# A nanobody against an Acuticoccus STAS domain-containing protein

We start with a 119-residue nanobody whose three CDR loops rest on a largely helical face of its target, a STAS domain-containing protein from Acuticoccus.

Target sequence: MSDLTVELETLDDVVVFICNGRVDSNTAKTLQSTVIGRIQEGADHVVMDLANTNYISSAGLRVILMAGKQIKSAGGRFVLCGMQPSVRDVFEVTGFLRLFEICHSREEAVSAAQ

Starting nanobody: QVQLAETGGGLVQPGGARTLSCAASESVTSFLFIGWYRQAPGKPRELVAEIMGAGLTNYGDSLKGRFTISRDNAANTVNLQMNNLAPEDTALYYCNAHYFSGGEVNQYWGQGTQVTVSS

Folding the sequences together gives this model.
């Protein structure tokens, strides 16, 4: 069952992806098409807000890694924020925490991405 | 420099089983992702299976639960158990890894090992 939505906002030339729901092996496709698609259209200062995401699979982590690599390639900034403990634990045990810039709030993340 | 070496390929009859092994130059628990892709002639390379350092796994959609990835920390290998093989599984199987070093995530490929399922 797919129950992920990804909303977009633009704040001071920063594109914010607001992820609502679970990022599992099925919904990772939605995350990929939305996020990678917008980056390919030119978004290079990007925030991914995970405050409303309580689960992430290895497929979801791969999408986030792809997004970060593409933004870095473009000379931009990629910042994550709002991680719930369950998601943060996954990032910690997988070694993903050290790969990304992470903030507590969307406001902090948008400022860091500028 | 990460090095990946595949073994276990060969000719197998339909319905048979085979285990592929990937030996790595770094601890198999230290990769972000390590696993297997395959490429049949004239087809794009596709994910078969992968495992993260923490043990999370992901499988390609076309496998129908016939393949299992595991790692052997003592042998420092990542293994792909393939069951109920069919001619459509004929492909060159590659070990692939993503490794964080020197502030960068880099991708590495083995040379590949051929699995041929013949009628």
């Amino acid at each position: 069952m797919s129950d992920l939505t990804v909303e977009l906002e633009t704040l001071d030339d920063v594109v914010v992806f607001i992820c609502n729901g679970r990022v599992d092996s099925n919904t990772a496709k939605t995350l990929q098409s939305t996020v990678i698609g917008r980056i390919q259209e030119g978004a290079d200062h990007v925030v991914m807000d995970l405050a409303n995401t309580n689960y992430i699979s290895s497929a979801g982590l791969r999408v986030i890694l792809m997004a970060g690599k593409q933004i870095k390639s473009a000379g931009g900034r990629f910042v994550l924020c709002g991680m719930q403990p369950s998601v943060r634990d996954v990032f910690e045990v997988t070694g993903f925490l050290r790969l990304f810039e992470i903030c507590h709030s969307r406001e902090e993340a948008v400022s860091a991405a500028q | 420099q990460v090095q990946l070496a595949e073994t276990g390929g060969g000719l197998v009859q339909p319905g048979g089983a085979r285990t592929l092994s990937c030996a790595a130059s770094e601890s198999v628990t230290s990769f972000l992702f390590i696993g297997w892709y395959r490429q049949a002639p004239g087809k794009p390379r596709e994910l078969v299976a992968e495992i993260m350092g923490a043990g999370l796994t992901n499988y390609g959609d076309s496998l129908k639960g016939r393949f299992t990835i595991s790692r052997d920390n003592a042998a420092n290998t990542v293994n792909l158990q393939m069951n109920n093989l069919a001619p459509e599984d004929t492909a060159l199987y590659y070990c692939n890894a993503h490794y964080f070093s020197g502030g960068e995530v880099n991708q590495y490929w083995g040379q590949g090992t051929q699995v041929t399922v013949s009628s």

The structures and binding effects here are all computed estimates that experiments would have to confirm. Numbering runs sequentially along each chain, without an antibody scheme.

In CDR1, binder L32 and F33 lie against a hydrophobic patch formed by target L65, F96 and L99. In CDR2, binder M52 and A54 cover the area around target T94, while binder E50 pairs with target R62. CDR3 sets F100 and V105 against target L99, and E104 beside target K72. Each round makes one substitution in the reference, meaning the best design so far.

## Around target R62

Binder E50 forms a salt bridge with target R62. Is E50W predicted to be the better binder? No, it is predicted to be worse, and the starting design remains the reference. The variant cannot be placed reliably on the target. Presumably a bulky, neutral ring is a poor exchange for the carboxylate that complements the arginine.

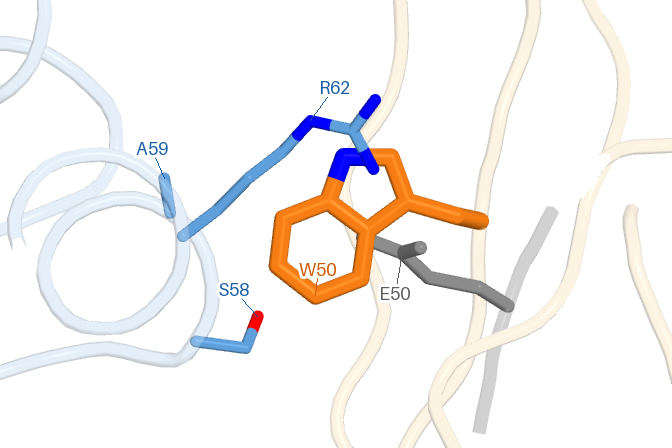
E50W near target S58, A59 and R62, with the old side chain in gray, the new one in orange and target residues in blue. These views use one predicted model apiece and draw its polar contacts as dashes; the discussion ignores those that don't recur across predictions.

Binder F33 lies against target R62, L65 and F96. Would F33Y bind better or worse than the reference? Worse, by prediction, so phenylalanine stays. The binding geometry is uncertain, but the added hydroxyl may be hard to accommodate in a largely nonpolar spot.

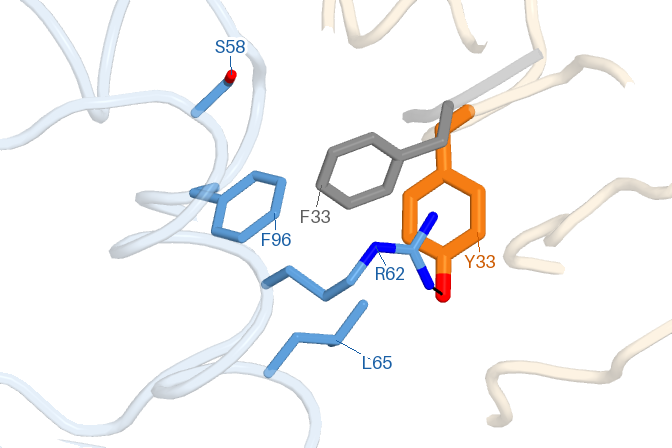
F33Y with target S58, R62, L65 and F96.

## CDR2 beside target S58

Binder L56 only grazes target S58, V90 and T94. Judge L56M: does predicted binding drop? No, it climbs sharply, and this variant becomes the reference. Methionine settles against target S57, S58, L61 and V90. Its longer, unbranched chain probably reaches a surface that the forked tip of leucine cannot fit.

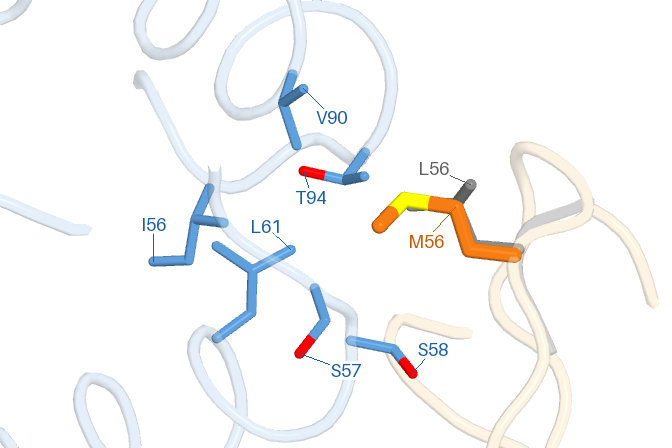
L56M with target S57, S58, L61, V90 and T94.

Next door, binder T57 makes a backbone hydrogen bond with target S58. What is T57D likely to do to binding? It is predicted to diminish it greatly, so we keep threonine. No dependable arrangement emerges. One possibility is that a charge so near the interface is costly to strip of water.

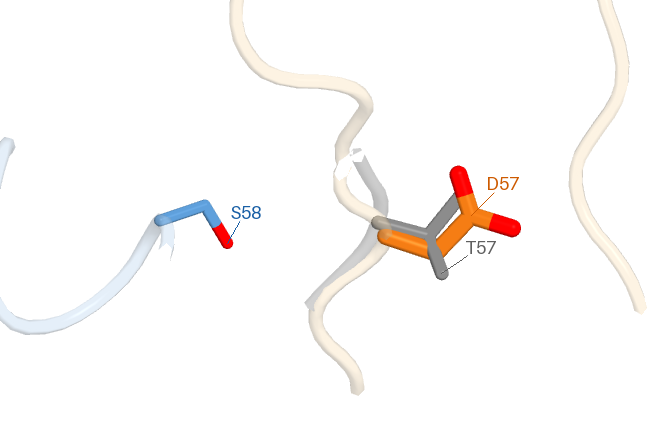
T57D, overlaid on the reference pose, with target S58.

## CDR1 and the patch around target F96

Binder L32 touches target F96 and L99. Would you class L32A as affinity-enhancing, affinity-reducing or affinity-neutral? Strongly affinity-reducing, as computed, and leucine is retained. The variant has no trustworthy pose, but a lone methyl group would plausibly leave much of this hydrophobic patch uncovered.

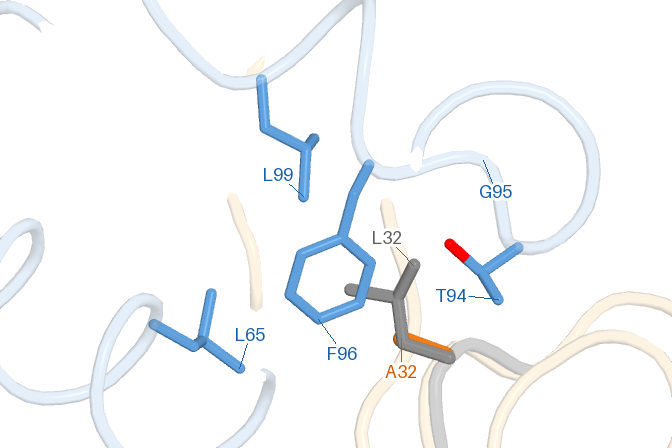
L32A, overlaid on the reference pose, with target L65, F96 and L99.

Return to binder F33, whose neighbours are target R62, L65 and F96. Is F33E predicted to bind better? No, far worse, and the reference stands. You might imagine glutamate pairing with the arginine, but no reliable structure supports that. Losing the ring's contact with the leucine and phenylalanine probably outweighs any attraction between charges.

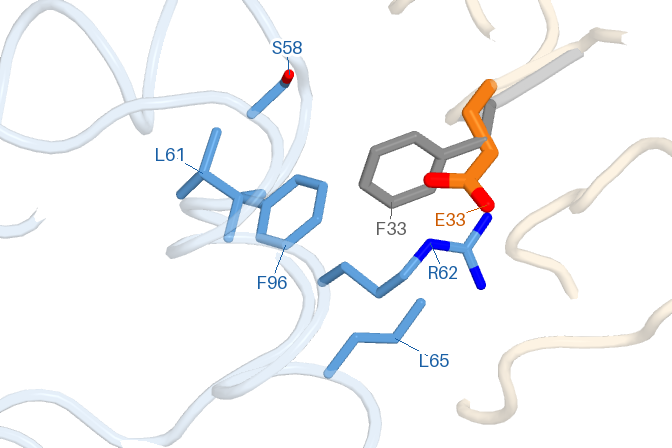
F33E, overlaid on the reference pose, with target L61, R62, L65 and F96.

F33W offers the same target residues a larger aromatic ring. Would it bind better or worse than the reference? Far worse, the prediction says, so it is set aside. Its placement is unresolved, though the results for tyrosine, glutamate and tryptophan together suggest a nonpolar space sized for phenylalanine.

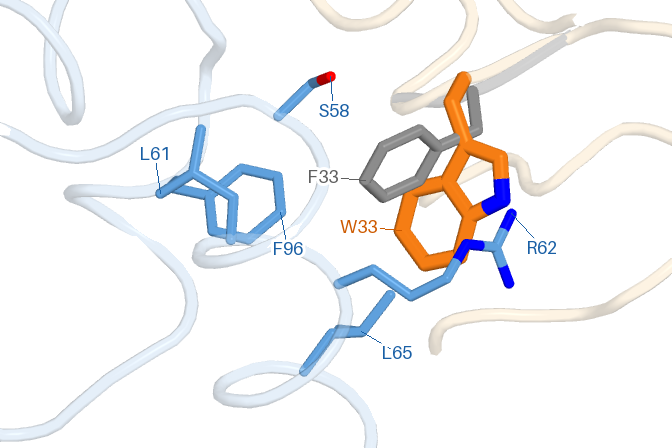
F33W, overlaid on the reference pose, with target L61, R62, L65 and F96.

## CDR2 along target S58, A59 and L61

Consider binder T57 again, with its backbone hydrogen bond to target S58. Does predicted binding drop with T57S? No, it holds about steady, and the reference keeps threonine. Serine makes the same backbone bond. Threonine's methyl group therefore seems dispensable, with either small, neutral hydroxyl side chain serving where aspartate does not.

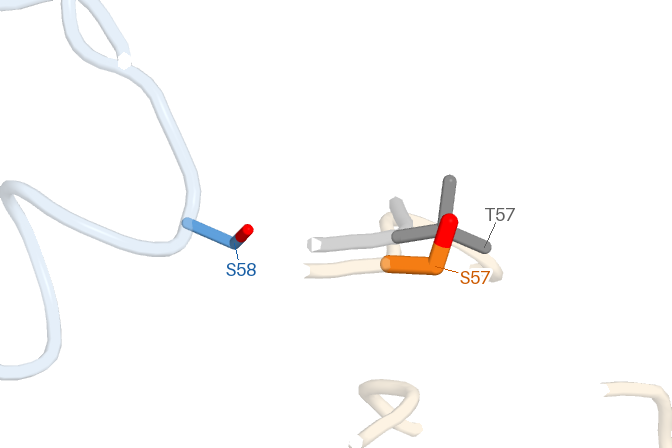
T57S with target S58.

Binder N58 rests against target A59. What is N58V likely to do to binding? The expected effect is a large loss, so asparagine stays. We have no secure picture of the new contacts. Valine is nonpolar and branches close to the backbone, and either feature could be the difficulty.

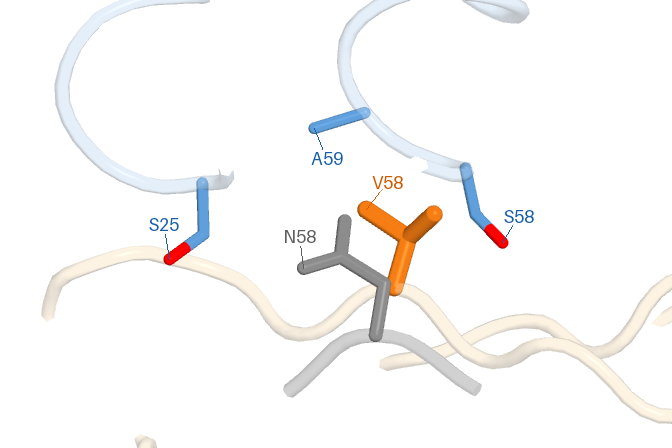
N58V with target S25, S58 and A59.

Binder M52 nestles among target S58, L61, T94 and F96. Does M52I enhance affinity, reduce it or leave it alone? It reduces predicted affinity greatly and is not kept. The complex cannot be modelled with confidence. Since isoleucine is also hydrophobic, shape is the likelier cause: a stiff, branched chain may not follow methionine's path.

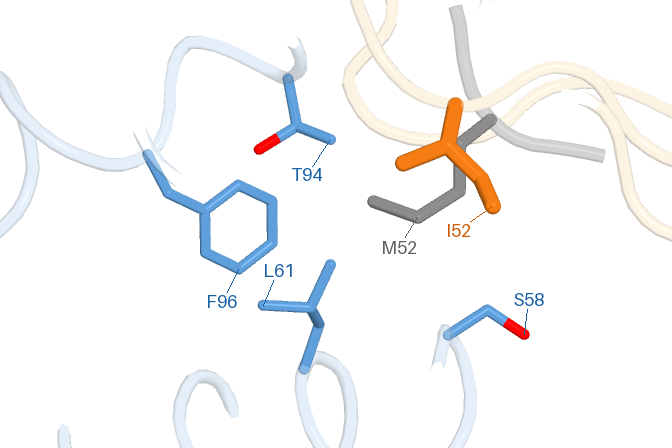
M52I with target S58, L61, T94 and F96.

## CDR3 near target K69 and R98

Binder Q107 has no steady contact with the target. Is Q107E predicted to be the better binder? Yes, and it joins L56M in the reference. The glutamate only brushes target K69, but other contacts appear: binder H98 hydrogen-bonds to that lysine and leans on target L65, while binder E50 packs against target R62. The gain may come from a favorable charge near the lysine, from these neighbouring adjustments, or from both.

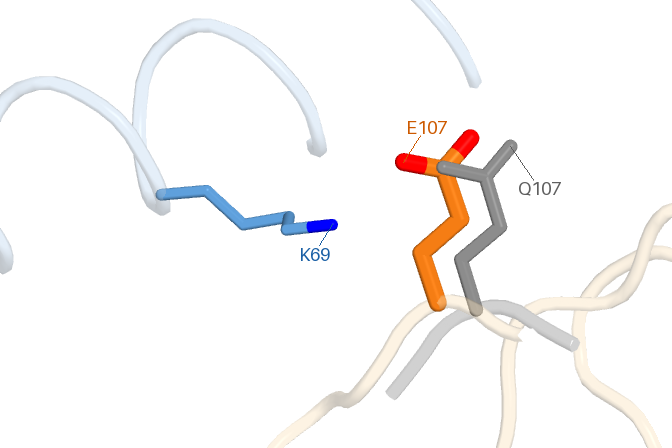
Q107E with target K69.

Binder F100 lies along target R98 and L99. Would F100W bind better or worse than the reference? Neither: it is predicted to be about the same, and phenylalanine stays. Tryptophan touches the same residues, which suggests there is room for a larger ring but little more for it to grip.

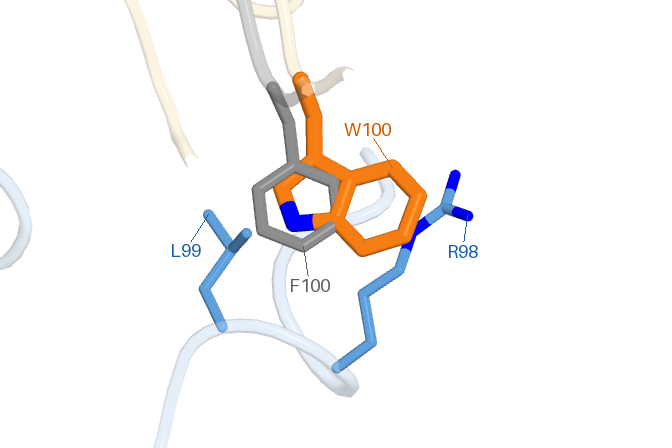
F100W with target R98 and L99.

## CDR1 against target F96 and L99

Recall that binder L32 covers target F96 and L99. Judge L32K: does predicted binding drop? Yes, steeply, so the reference is unchanged. No convincing pose results. Lysine has length to spare, but its charged tip is probably unwelcome against these nonpolar side chains.

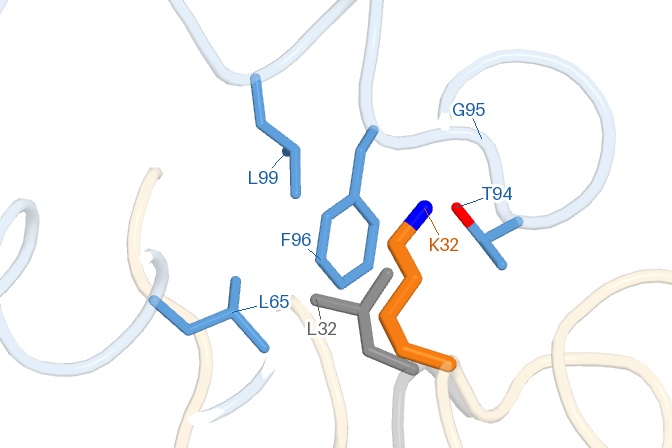
L32K with target L65, F96 and L99.

L32V presents a shorter hydrophobic side chain to the same pair. What is it likely to do to binding? Diminish it, by prediction, and we keep leucine. Valine still touches target F96 but no longer reaches L99, and binder H98 loses its hydrogen bond to target K69. Taken with alanine and lysine, this suggests the position needs both reach and nonpolar character.

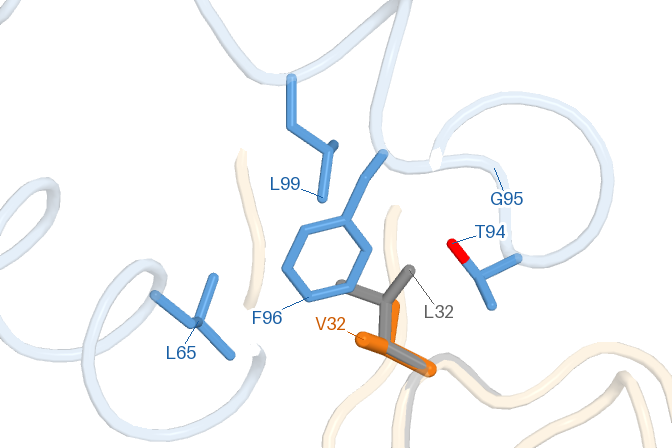
L32V with target L65, F96 and L99.

## The CDR2 contact surface

Binder M56 fits against target S57, S58, L61 and V90. How would you class M56F: enhancing, reducing or neutral for affinity? Strongly reducing, as modelled, so methionine remains. The variant's position on the target is uncertain. A rigid ring may be unable to follow a contour that flexible methionine can, and that leucine scarcely reaches.

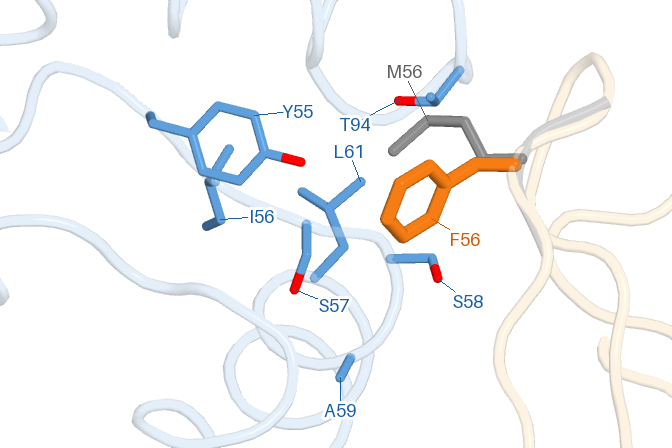
M56F, overlaid on the reference pose, with target I56, S57, S58, L61 and T94.

N58Q lengthens the binder amide that rests on target A59. Is this variant predicted to bind better? No, worse, and it is dropped. Glutamine keeps that contact and even adds a hydrogen bond to the backbone of target A59. Elsewhere, however, binder T57 and H98 lose their hydrogen bonds to target S58 and K69, and binder E50 loses its packing against target R62. With valine also disfavored, asparagine's particular size and shape seem to suit the surrounding interface.

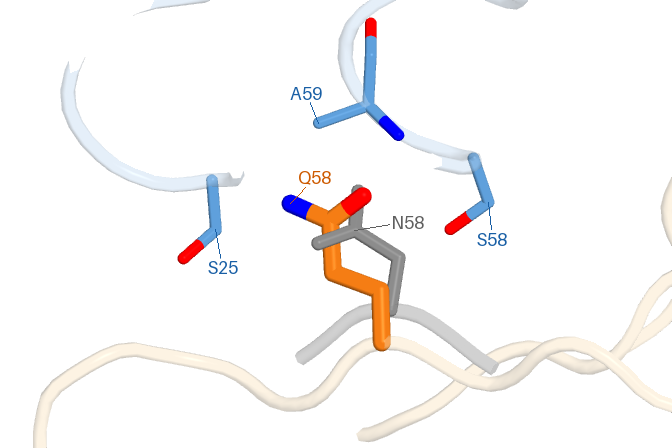
N58Q with target S25, S58 and A59.

Back to binder M52, among target S58, L61, T94 and F96. Would M52L bind better or worse than the reference? The computed answer is worse, so methionine stays. Leucine holds on to target S58 and T94 but misses L61 and F96. Binder E50 and A54 also lose their packing on target R62 and T94, and binder H98 its hydrogen bond to target K69. As with isoleucine, branching appears to spoil the fit.

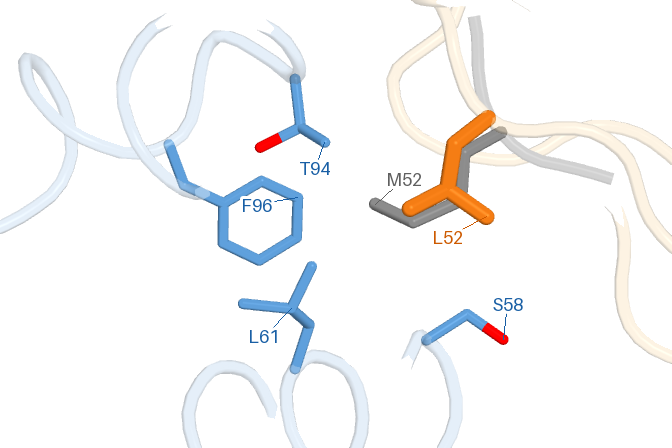
M52L with target S58, L61, T94 and F96.

## The helix bearing target R62, L65 and K69

In the present reference, binder F33 touches target L61 as well as R62, L65 and F96. Judge F33W with Q107E now in place: does predicted binding drop? Yes, sharply again, and phenylalanine is kept. Once more there is no reliable pose. The change in CDR3 has apparently made no extra room for the larger ring.

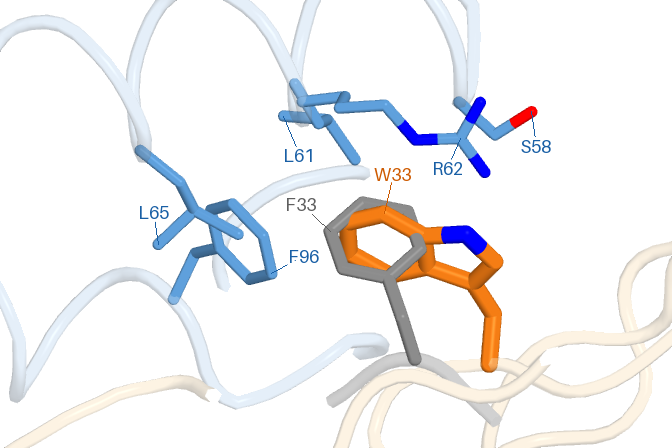
F33W with target S58, L61, R62, L65 and F96.

Binder H98 lies against target L65 and K69 and hydrogen-bonds to the lysine. What is H98E likely to do to binding? It is predicted to enhance it greatly, and the variant becomes the reference. Glutamate forms salt bridges with both target R62 and K69. The arginine gives up a hydrogen bond with binder Y37 and its packing with binder E50, but a negative charge between two positive side chains probably more than repays those losses.

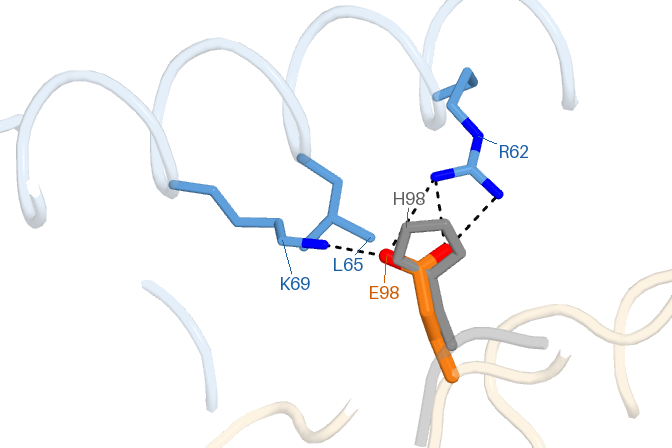
H98E with target R62, L65 and K69.

## The whole interface

The best design carries L56M, H98E and Q107E. It is predicted to bind far better than the starting nanobody, and its interface is modelled with confidence.

Final nanobody: QVQLAETGGGLVQPGGARTLSCAASESVTSFLFIGWYRQAPGKPRELVAEIMGAGMTNYGDSLKGRFTISRDNAANTVNLQMNNLAPEDTALYYCNAEYFSGGEVNEYWGQGTQVTVSS

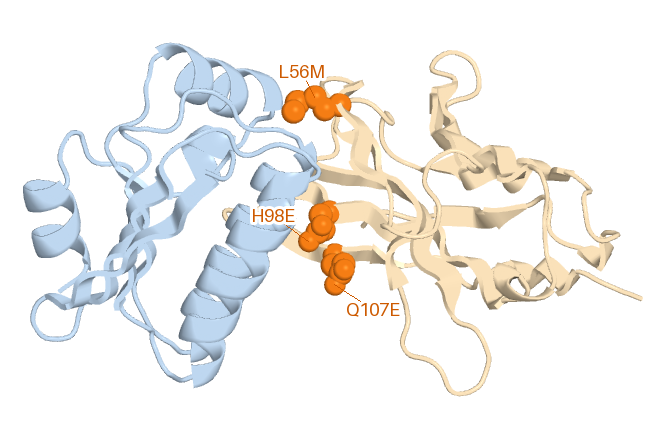
The final complex, with the target in pale blue, the binder in pale orange and the side chains changed by L56M/H98E/Q107E as orange spheres.

So what does this target want from a binder? The predictions favor closely fitted hydrophobic side chains over target L61, L65, V90, F96 and L99. On the binder, that means leucine at 32, phenylalanine at 33 and flexible, unbranched methionine at both 52 and 56.

They also favor acidic side chains facing target R62 and K69. Binder E50 keeps its salt bridge to the arginine, E98 bridges to both residues, and E107 lies near the lysine. Binder framework residue D61 pairs with target K29 in the final model as well, although no round tests its contribution.

Beside target S58 and A59, the preference is for small, neutral, polar residues: threonine or serine at binder position 57, and asparagine at 58. Binder position 100 accepts phenylalanine or tryptophan about equally.

The predictions argue against charge at binder positions 32, 33 and 57, a shorter chain at 32, an enlarged ring at 33, aromatic bulk at 50 or 56, branching at 52, and valine or glutamine at 58. Across the hydrophobic centre, they favor matching the target's shape so closely that even a chemically conservative substitution carries a cost.